# A helical minibinder against a hemerythrin-like domain

The target, a hemerythrin-like domain-containing protein from Actinomycetes: MTEGEKARLIAWSNEMRAVHERLREALRATRASLREGRCGESATRELLLFCHGFCTALNGHHESEDRTLFPAIAAAYPDLRETLRQLEQDHSMISHLLTGLQASVDRSDPPDTLEQHLEGIAAVMENHFRYEERRLLTVLETLTLDRDLREALGPL

The starting minibinder, 63 residues long: RRRRRRRRFRRFFARQLRHMFEAYRFLAARFRRNGSEDTARELDRVDRNMRRFIRFMLRFLSQ

Modelled complex:
């Protein structure tokens, strides 16, 4: 790889790590807002909006990976196809968990109910991000992909 | 349909547990080699997340 080509590469490993960290922060902020709302005794409209925004962002991140980033990885690294297929299945199952949270938000359920959803999603998301990074970050260091960050990794 | 969805979730939860055990073993081996405080914190985080996940999984499957 020439020096000019290296200077023009998107560091996809750094970008995946950054999007995952922003999603961790969004979830932490939502859960912190929930604890403060408990002191106020009801789910606030702000808390419900944070929950909705988080669900949209996490789904969007996974949809972008499935549609754009993972196909590019599979093309460059055929030995990872089974790993990527399992990750896509996990994205689908996480989407089912997010649907449960979305329904709870749409009903304006109390904070305790929202907390139960968020606790489970937090555990699953952290484990999924850790595994995904463990399996993919090395190949993402060398991946050449001329696509927008949003197209490959979603809105955050 | 209900039987198929339950089987999909059981496989999903099993995959999550396997990945957590793998992460723990990797970090434990690293900690034995260098004993860094950062690695100890990561081990603790994985352990806490695994306990939280198990509670969620058991609650989910009981429904």
């Amino acid at each position: 790889m020439t020096e000019g080509e290296k200077a023009r590469l998107i560091a996809w490993s750094n970008e995946m790590r950054a999007v995952h960290e922003r999603l961790r922060e969004a979830l932490r902020a939502t859960r912190a807002s929930l604890r403060e709302g408990r002191c106020g005794e009801s789910a606030t409209r702000e808390l419900l909006l944070f929950c909705h925004g988080f669900c949209t962002a996490l789904n969007g991140h996974h949809e972008s990976e499935d549609r754009t980033l993972f196909p590019a990885i599979a093309a460059a690294y055929p030995d990872l196809r089974e790993t990527l297929r399992q990750l896509e299945q996990d994205h689908s199952m996480i989407s089912h968990l997010l649907t449960g949270l979305q329904a709870s938000v749409d009903r304006s359920d109390p904070p305790d109910t929202l907390e139960q959803h968020l606790e489970g999603i937090a555990a699953v998301m952290e484990n999924h991000f850790r595994y995904e990074e463990r399996r993919l970050l090395t190949v993402l260091e060398t991946l050449t992909l001329d696509r927008d960050l949003r197209e490959a990794l979603g809105p955050l | 349909r209900r039987r198929r969805r339950r089987r999909r979730f059981r496989r999903f939860f099993a995959r999550q547990l396997r990945h957590m055990f793998e992460a723990y073993r990797f970090l434990a081996a690293r900690f034995r080699r260098n004993g860094s405080e950062d690695t100890a914190r990561e081990l603790d985080r994985v352990d806490r997340n695994m306990r939280r996940f198990i509670r969620f999984m058991l609650r989910f499957l009981s429904q």

The site lay on target helices, where a hydrophobic patch of M93, I94, L97 and V124 adjoined polar D90, E119, E126, N127, R130 and R134. The binder covered the patch with F9 and F12 from helix 1 and F53, F56 and F60 from helix 2, with salt bridges around them.

Every structure and binding effect described here was a computational prediction, not a measurement. Each design was made from, and compared with, the best one so far, called the reference.

## Helix 1 opposite target N127 and R134

M20S replaced a helix 1 methionine that rested against target N127. In this variant, the predicted bond with the target was stronger than in the starting design. The serine formed side-chain and backbone hydrogen bonds with N127, suggesting that a small polar residue suited this amide better. The design became the reference.

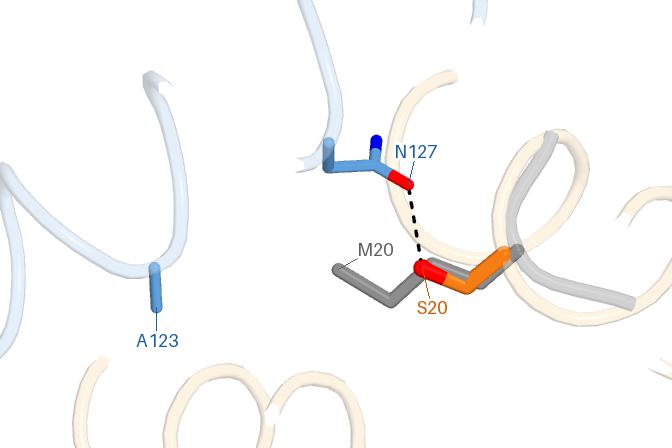
M20S beside target A123 and N127, with the old side chain gray, the new one orange and target residues blue. Throughout, dashed lines are the polar contacts of just the one model drawn; a bond that most other predictions lack is treated as absent in the text.

A23G removed a helix 1 methyl group that had no lasting target contact. The predicted consequence for complex formation was a large gain. G23 only grazed target R134, but binder H19 gained a backbone hydrogen bond to that arginine, perhaps because the helix could settle closer. The substitution was kept.

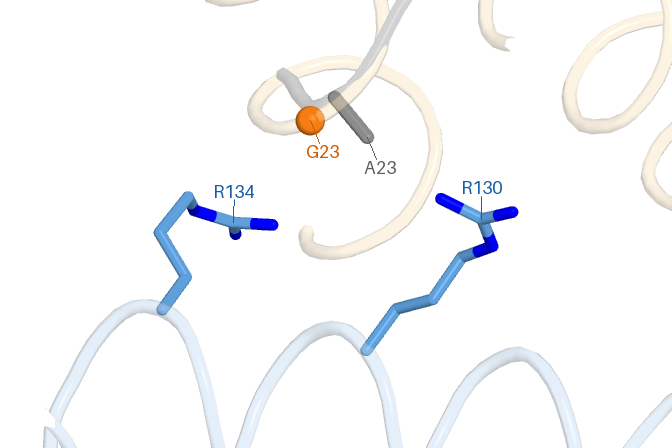
A23G near target R130 and R134.

## The hydrophobic patch and positions away from it

F12V and R55A came together. Binder F12 had nestled among target D90, M93, I94 and V124, while R55 on helix 2 had formed a salt bridge with target E119. The prediction placed the pair far below the reference. Neither new residue held a contact, and the binder docked differently; the two effects could not be separated.

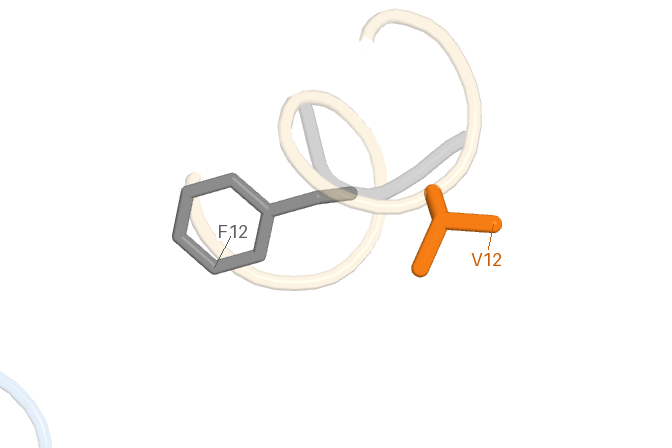
F12V, with the old binder superimposed on the new pose and no target residue close enough to draw.

L43T changed a helix 2 leucine that did not engage the target. With threonine there, binding was expected to be much poorer. No reliable arrangement of the complex emerged. A polar, beta-branched residue may have disturbed the helix or the binder's internal packing.

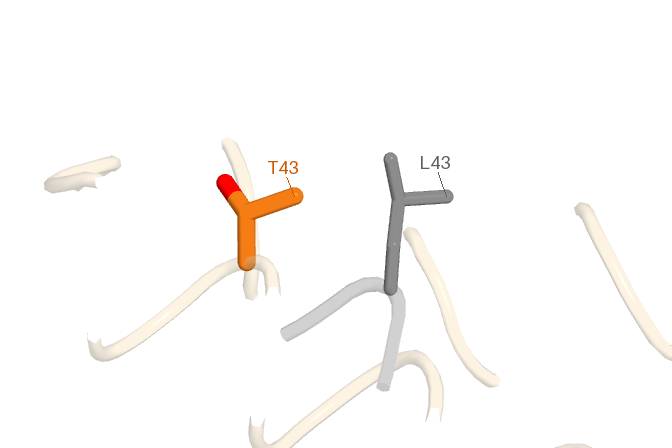
L43T overlaid on the reference pose, with no target residue nearby.

F12H put a smaller, more polar ring at the position facing target D90, M93, I94 and V124. The modelled association was far weaker than in the reference. The binder shifted and H12 found no steady partner, probably because imidazole could not replace the broad nonpolar face of phenylalanine.

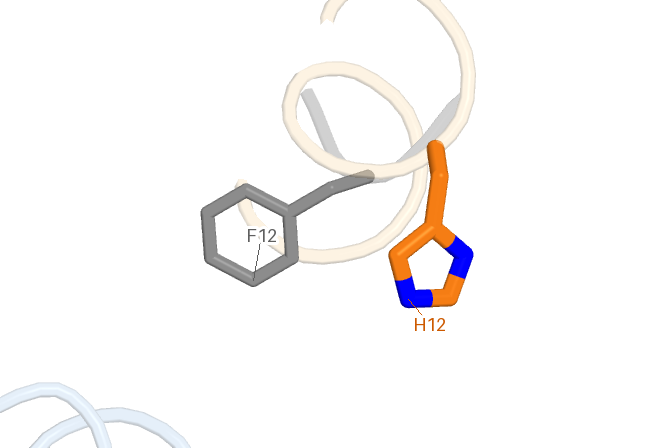
F12H, with the old binder superimposed on the new pose and no target residue nearby.

F56Q replaced the helix 2 ring that lay over target L97, G120 and V124. The computed effect on complex formation was a large loss. The binder could not be placed with confidence. Glycine leaves room on a helix surface for a flat ring, and flexible, polar glutamine presumably filled that space poorly.

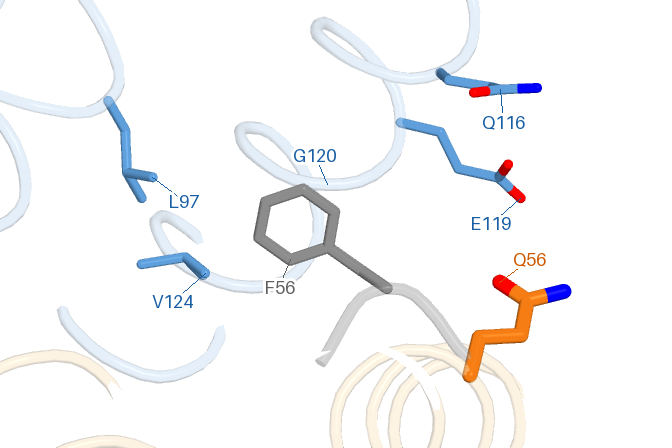
F56Q overlaid on the reference pose, with target L97, G120 and V124.

## The R134 edge and the binder's ends

F26R altered a helix 1 phenylalanine that leaned on target R134. Computation ranked the design far below the reference. Its docking was uncertain. An aromatic face can pair favorably with a guanidinium group, whereas a second arginine probably brought repulsion.

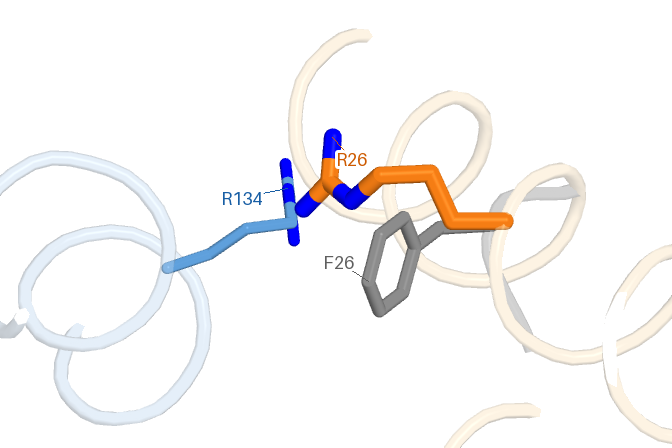
F26R overlaid on the reference pose, beside target R134.

R1S, at the binder's N terminus, was combined with L58R in helix 2; neither original residue had a regular target partner. With both substitutions, binding was predicted to be better. The new residues also stayed clear of the target, so contacts explained neither the gain nor which change produced it. Both were carried forward.

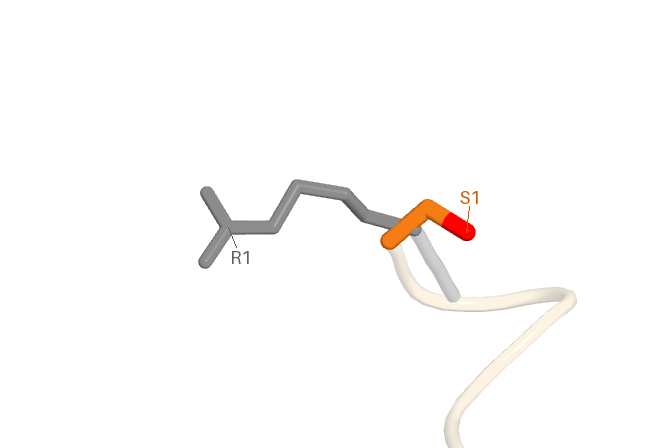
R1S, with no target residue within drawing range.

F26L exchanged the ring against target R134 for an aliphatic side chain. This variant's predicted hold on the target was much weaker than the reference's. No dependable complex was found. Since both leucine and arginine fell short, the position probably needed a flat aromatic surface rather than hydrophobicity alone.

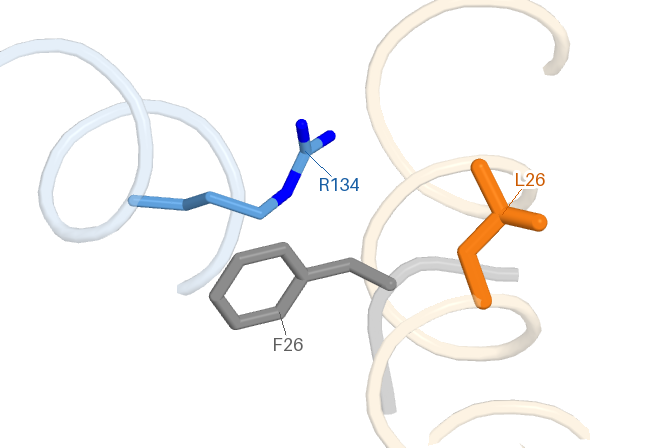
F26L overlaid on the reference pose, beside target R134.

## The center and rim of the site

F12Y added a hydroxyl to the ring at the hydrophobic patch. It came with N49H, replacing a helix 2 asparagine that hydrogen-bonded to the backbone of target A123 and touched A123 and E126. The pair fell far below the reference in predicted binding. Y12 hydrogen-bonded to target D90 but left I94 and V124, while H49 traded the A123 bond for one to N127. Binder Q16 and S20 lost their backbone bonds to N127. New hydrogen bonds apparently did not repay these losses, though neither substitution was tested alone.

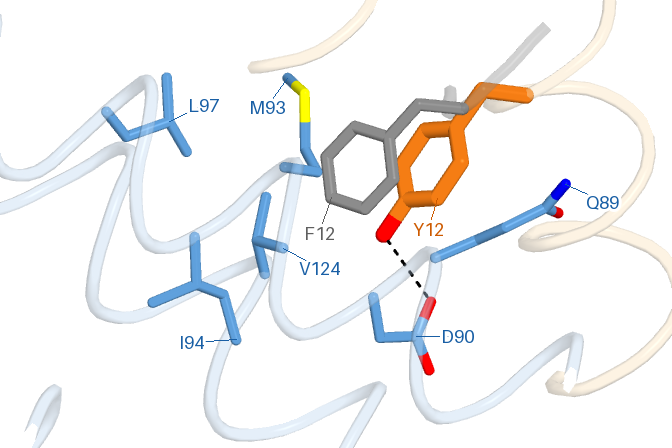
F12Y among target D90, M93, I94 and V124.

R52L replaced a helix 2 arginine that merely brushed target E119 and A123. With leucine, binding was expected to be comparable. L52 lay against E119, a peripheral contact that seemed to add little, and the reference stood.

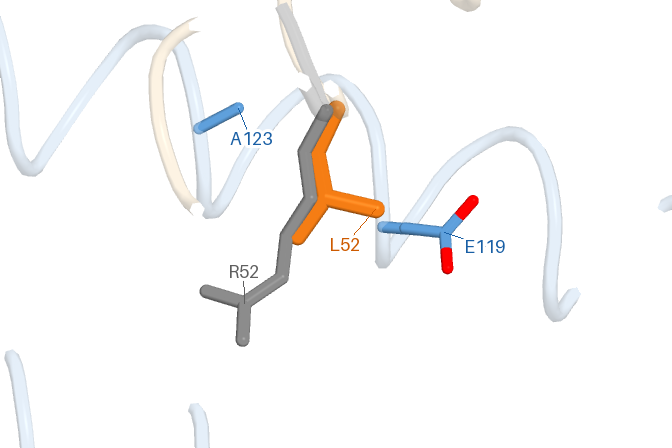
R52L beside target E119 and A123.

R3E and R5L changed two arginines early in helix 1, neither in sustained contact with the target. The modelled bond was about as strong as in the reference. L5 reached target H96 and binder R8 hydrogen-bonded to target S92, but these contacts were perhaps too exposed to matter. Neither substitution was kept.

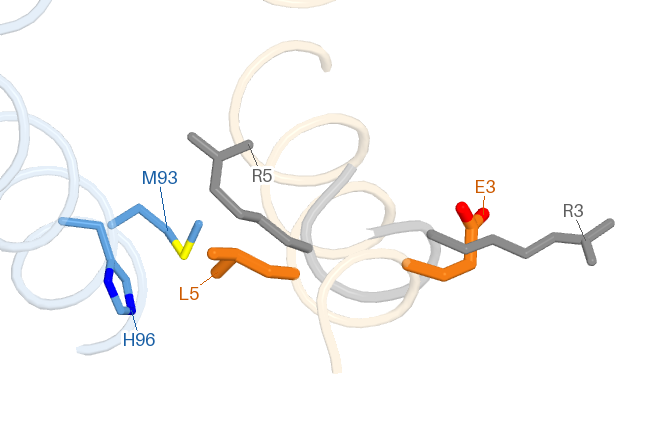
R5L and R3E, with target M93 and H96.

## The contact face and the residues behind it

M50H altered a helix 2 methionine with no persistent target contact. The predicted result was a large loss in complex formation. The binder had no well-defined placement. Interface contacts offered no explanation, although histidine might have disrupted packing between the binder's helices.

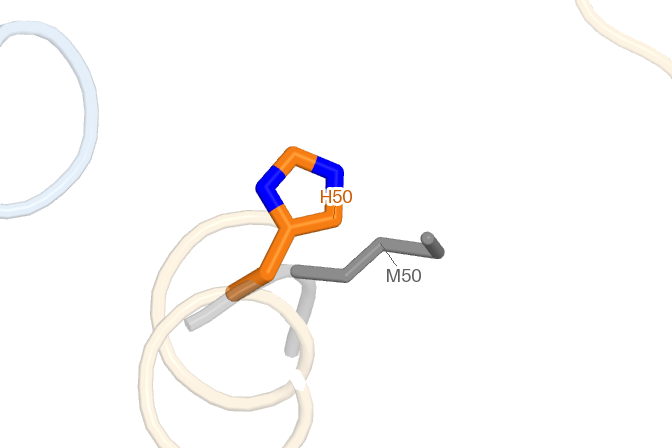
M50H overlaid on the reference pose, with no target residue nearby.

F12I substituted a branched hydrophobic residue for the ring against target D90, M93, I94 and V124. The calculation put it far below the reference. No convincing docking resulted, suggesting that isoleucine lacked the necessary reach and flat shape.

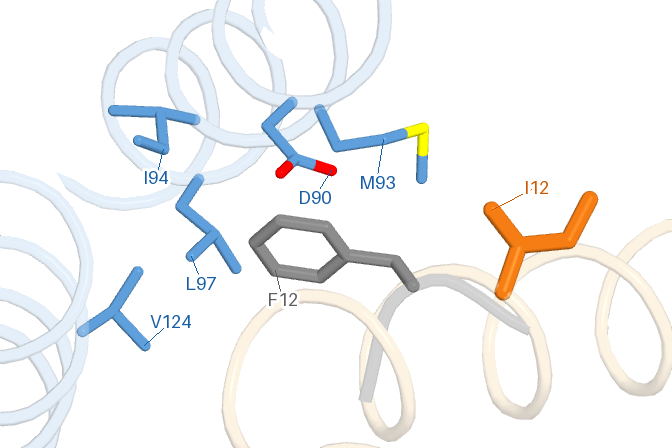
F12I overlaid on the reference pose, with target D90, M93, I94 and V124.

D47A was paired with R52L on helix 2. D47 had no stable target partner, and R52 only skimmed target E119 and A123. With both changes, binding was expected to be much poorer. The geometry of the complex was unresolved. Because R52L alone had been neutral, D47A or the combination was implicated, possibly through a lost interaction within the binder.

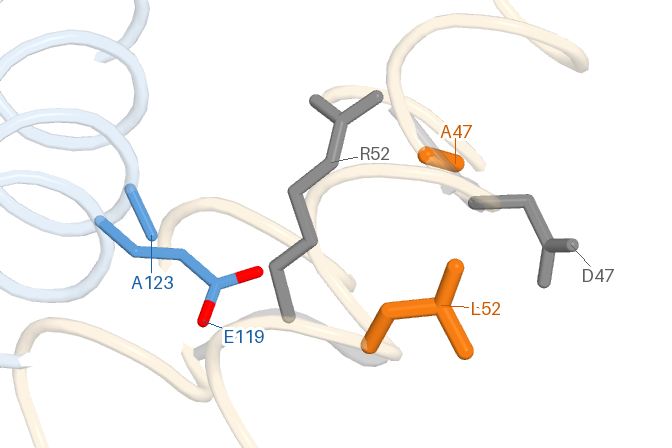
R52L and D47A overlaid on the reference pose, with target E119 and A123.

N49E put a carboxylate in place of the amide that bonded to the backbone of target A123. The variant's predicted association was far weaker than the reference's. E49 formed a salt bridge with target R130, but lost the backbone bond and sat near negatively charged E126. The missing donor and the repulsion probably outweighed the new ion pair.

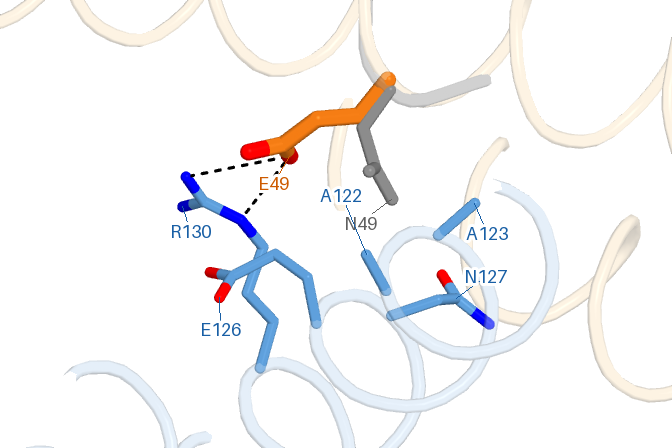
N49E among target A123, E126, N127 and R130.

F56Q was tried again on the updated reference, removing the ring over target L97, G120 and V124. The computed consequence was again a large loss. This time a complex could be modelled: Q56 retained only G120, and binder F12 lost target I94. The ring thus seemed to help seat both helices on the patch.

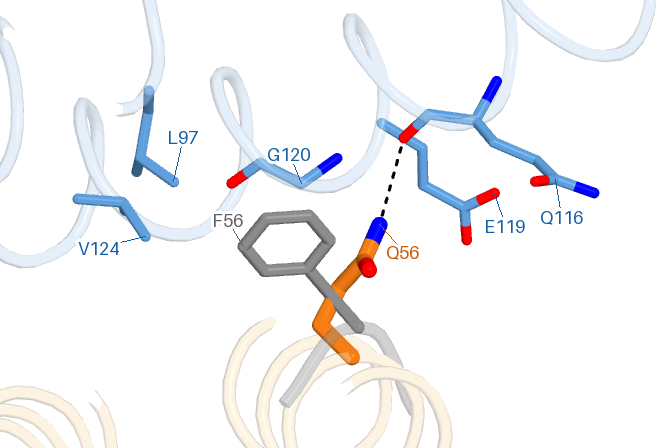
F56Q with target L97, G120 and V124.

S20H enlarged the serine that made a backbone hydrogen bond to target N127, while R48A shortened a helix 2 arginine with no steady partner on the target. The prediction ranked this design far below the reference. No trustworthy binding mode appeared. Crowding near N127 was plausible, but R48A could also have contributed.

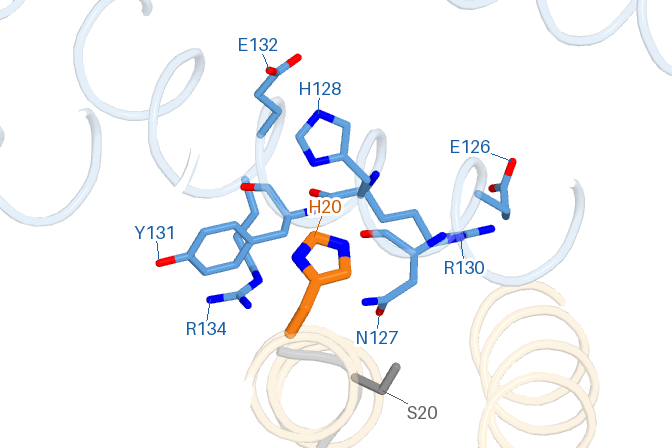
S20H overlaid on the reference pose, with target N127, R130, Y131 and R134.

F12L placed leucine where phenylalanine had met target D90, M93, I94 and V124. With this substitution, binding was expected to be much poorer. The binder's position could not be established. Leucine is both hydrophobic and favorable in helices, so the missing property was probably the ring's size and shape.

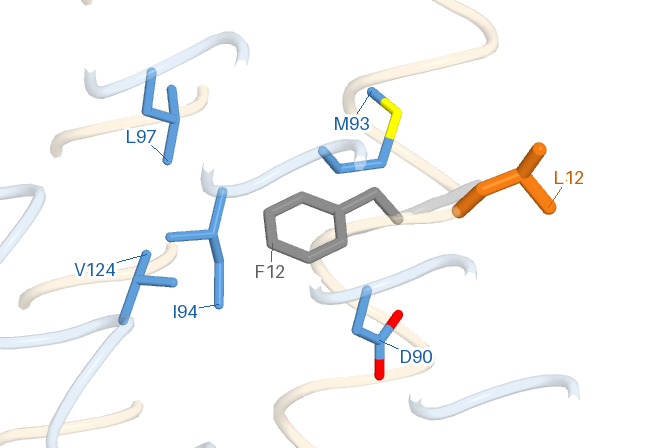
F12L overlaid on the reference pose, with target D90, M93, I94 and V124.

## The interface as a whole

The best design carried R1S, M20S, A23G and L58R. It was predicted to bind far better than the starting design, and its interface was modelled with confidence.

Its sequence: SRRRRRRRFRRFFARQLRHSFEGYRFLAARFRRNGSEDTARELDRVDRNMRRFIRFMRRFLSQ

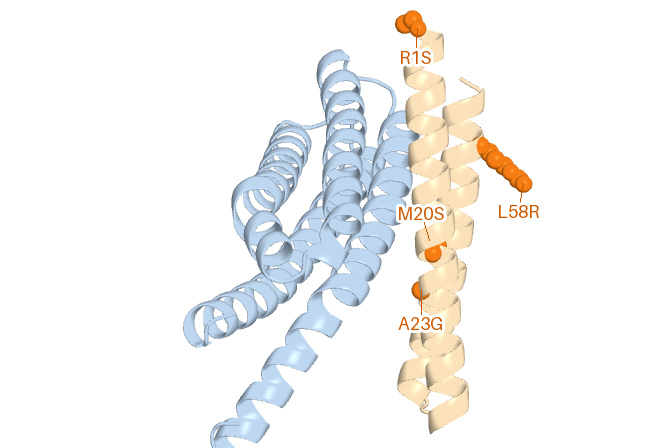
The final complex, with the target pale blue, the binder pale orange and the side chains that differ from the start as orange spheres.

The predictions favored phenylalanines over the target's hydrophobic patch. Binder F12 outperformed every design with an aliphatic or more polar replacement, and F56 suited the surface around target G120 far better than glutamine. At the edge, F26 was preferred to leucine or arginine against target R134. Binder F9, Q16, F53 and F60, and the salt bridges from R15, E42 and R55, also belonged to the interface but were never tested singly.

Near target N127 and R134, the predictions favored small binder residues, serine at 20 and glycine at 23. At 49 they favored a neutral amide able to bond to the backbone of target A123. They disfavored like charges beside target E126 or R134, polar replacements for binder L43 and M50, and probably the removal of D47, even though those last three positions made no steady contact with the target.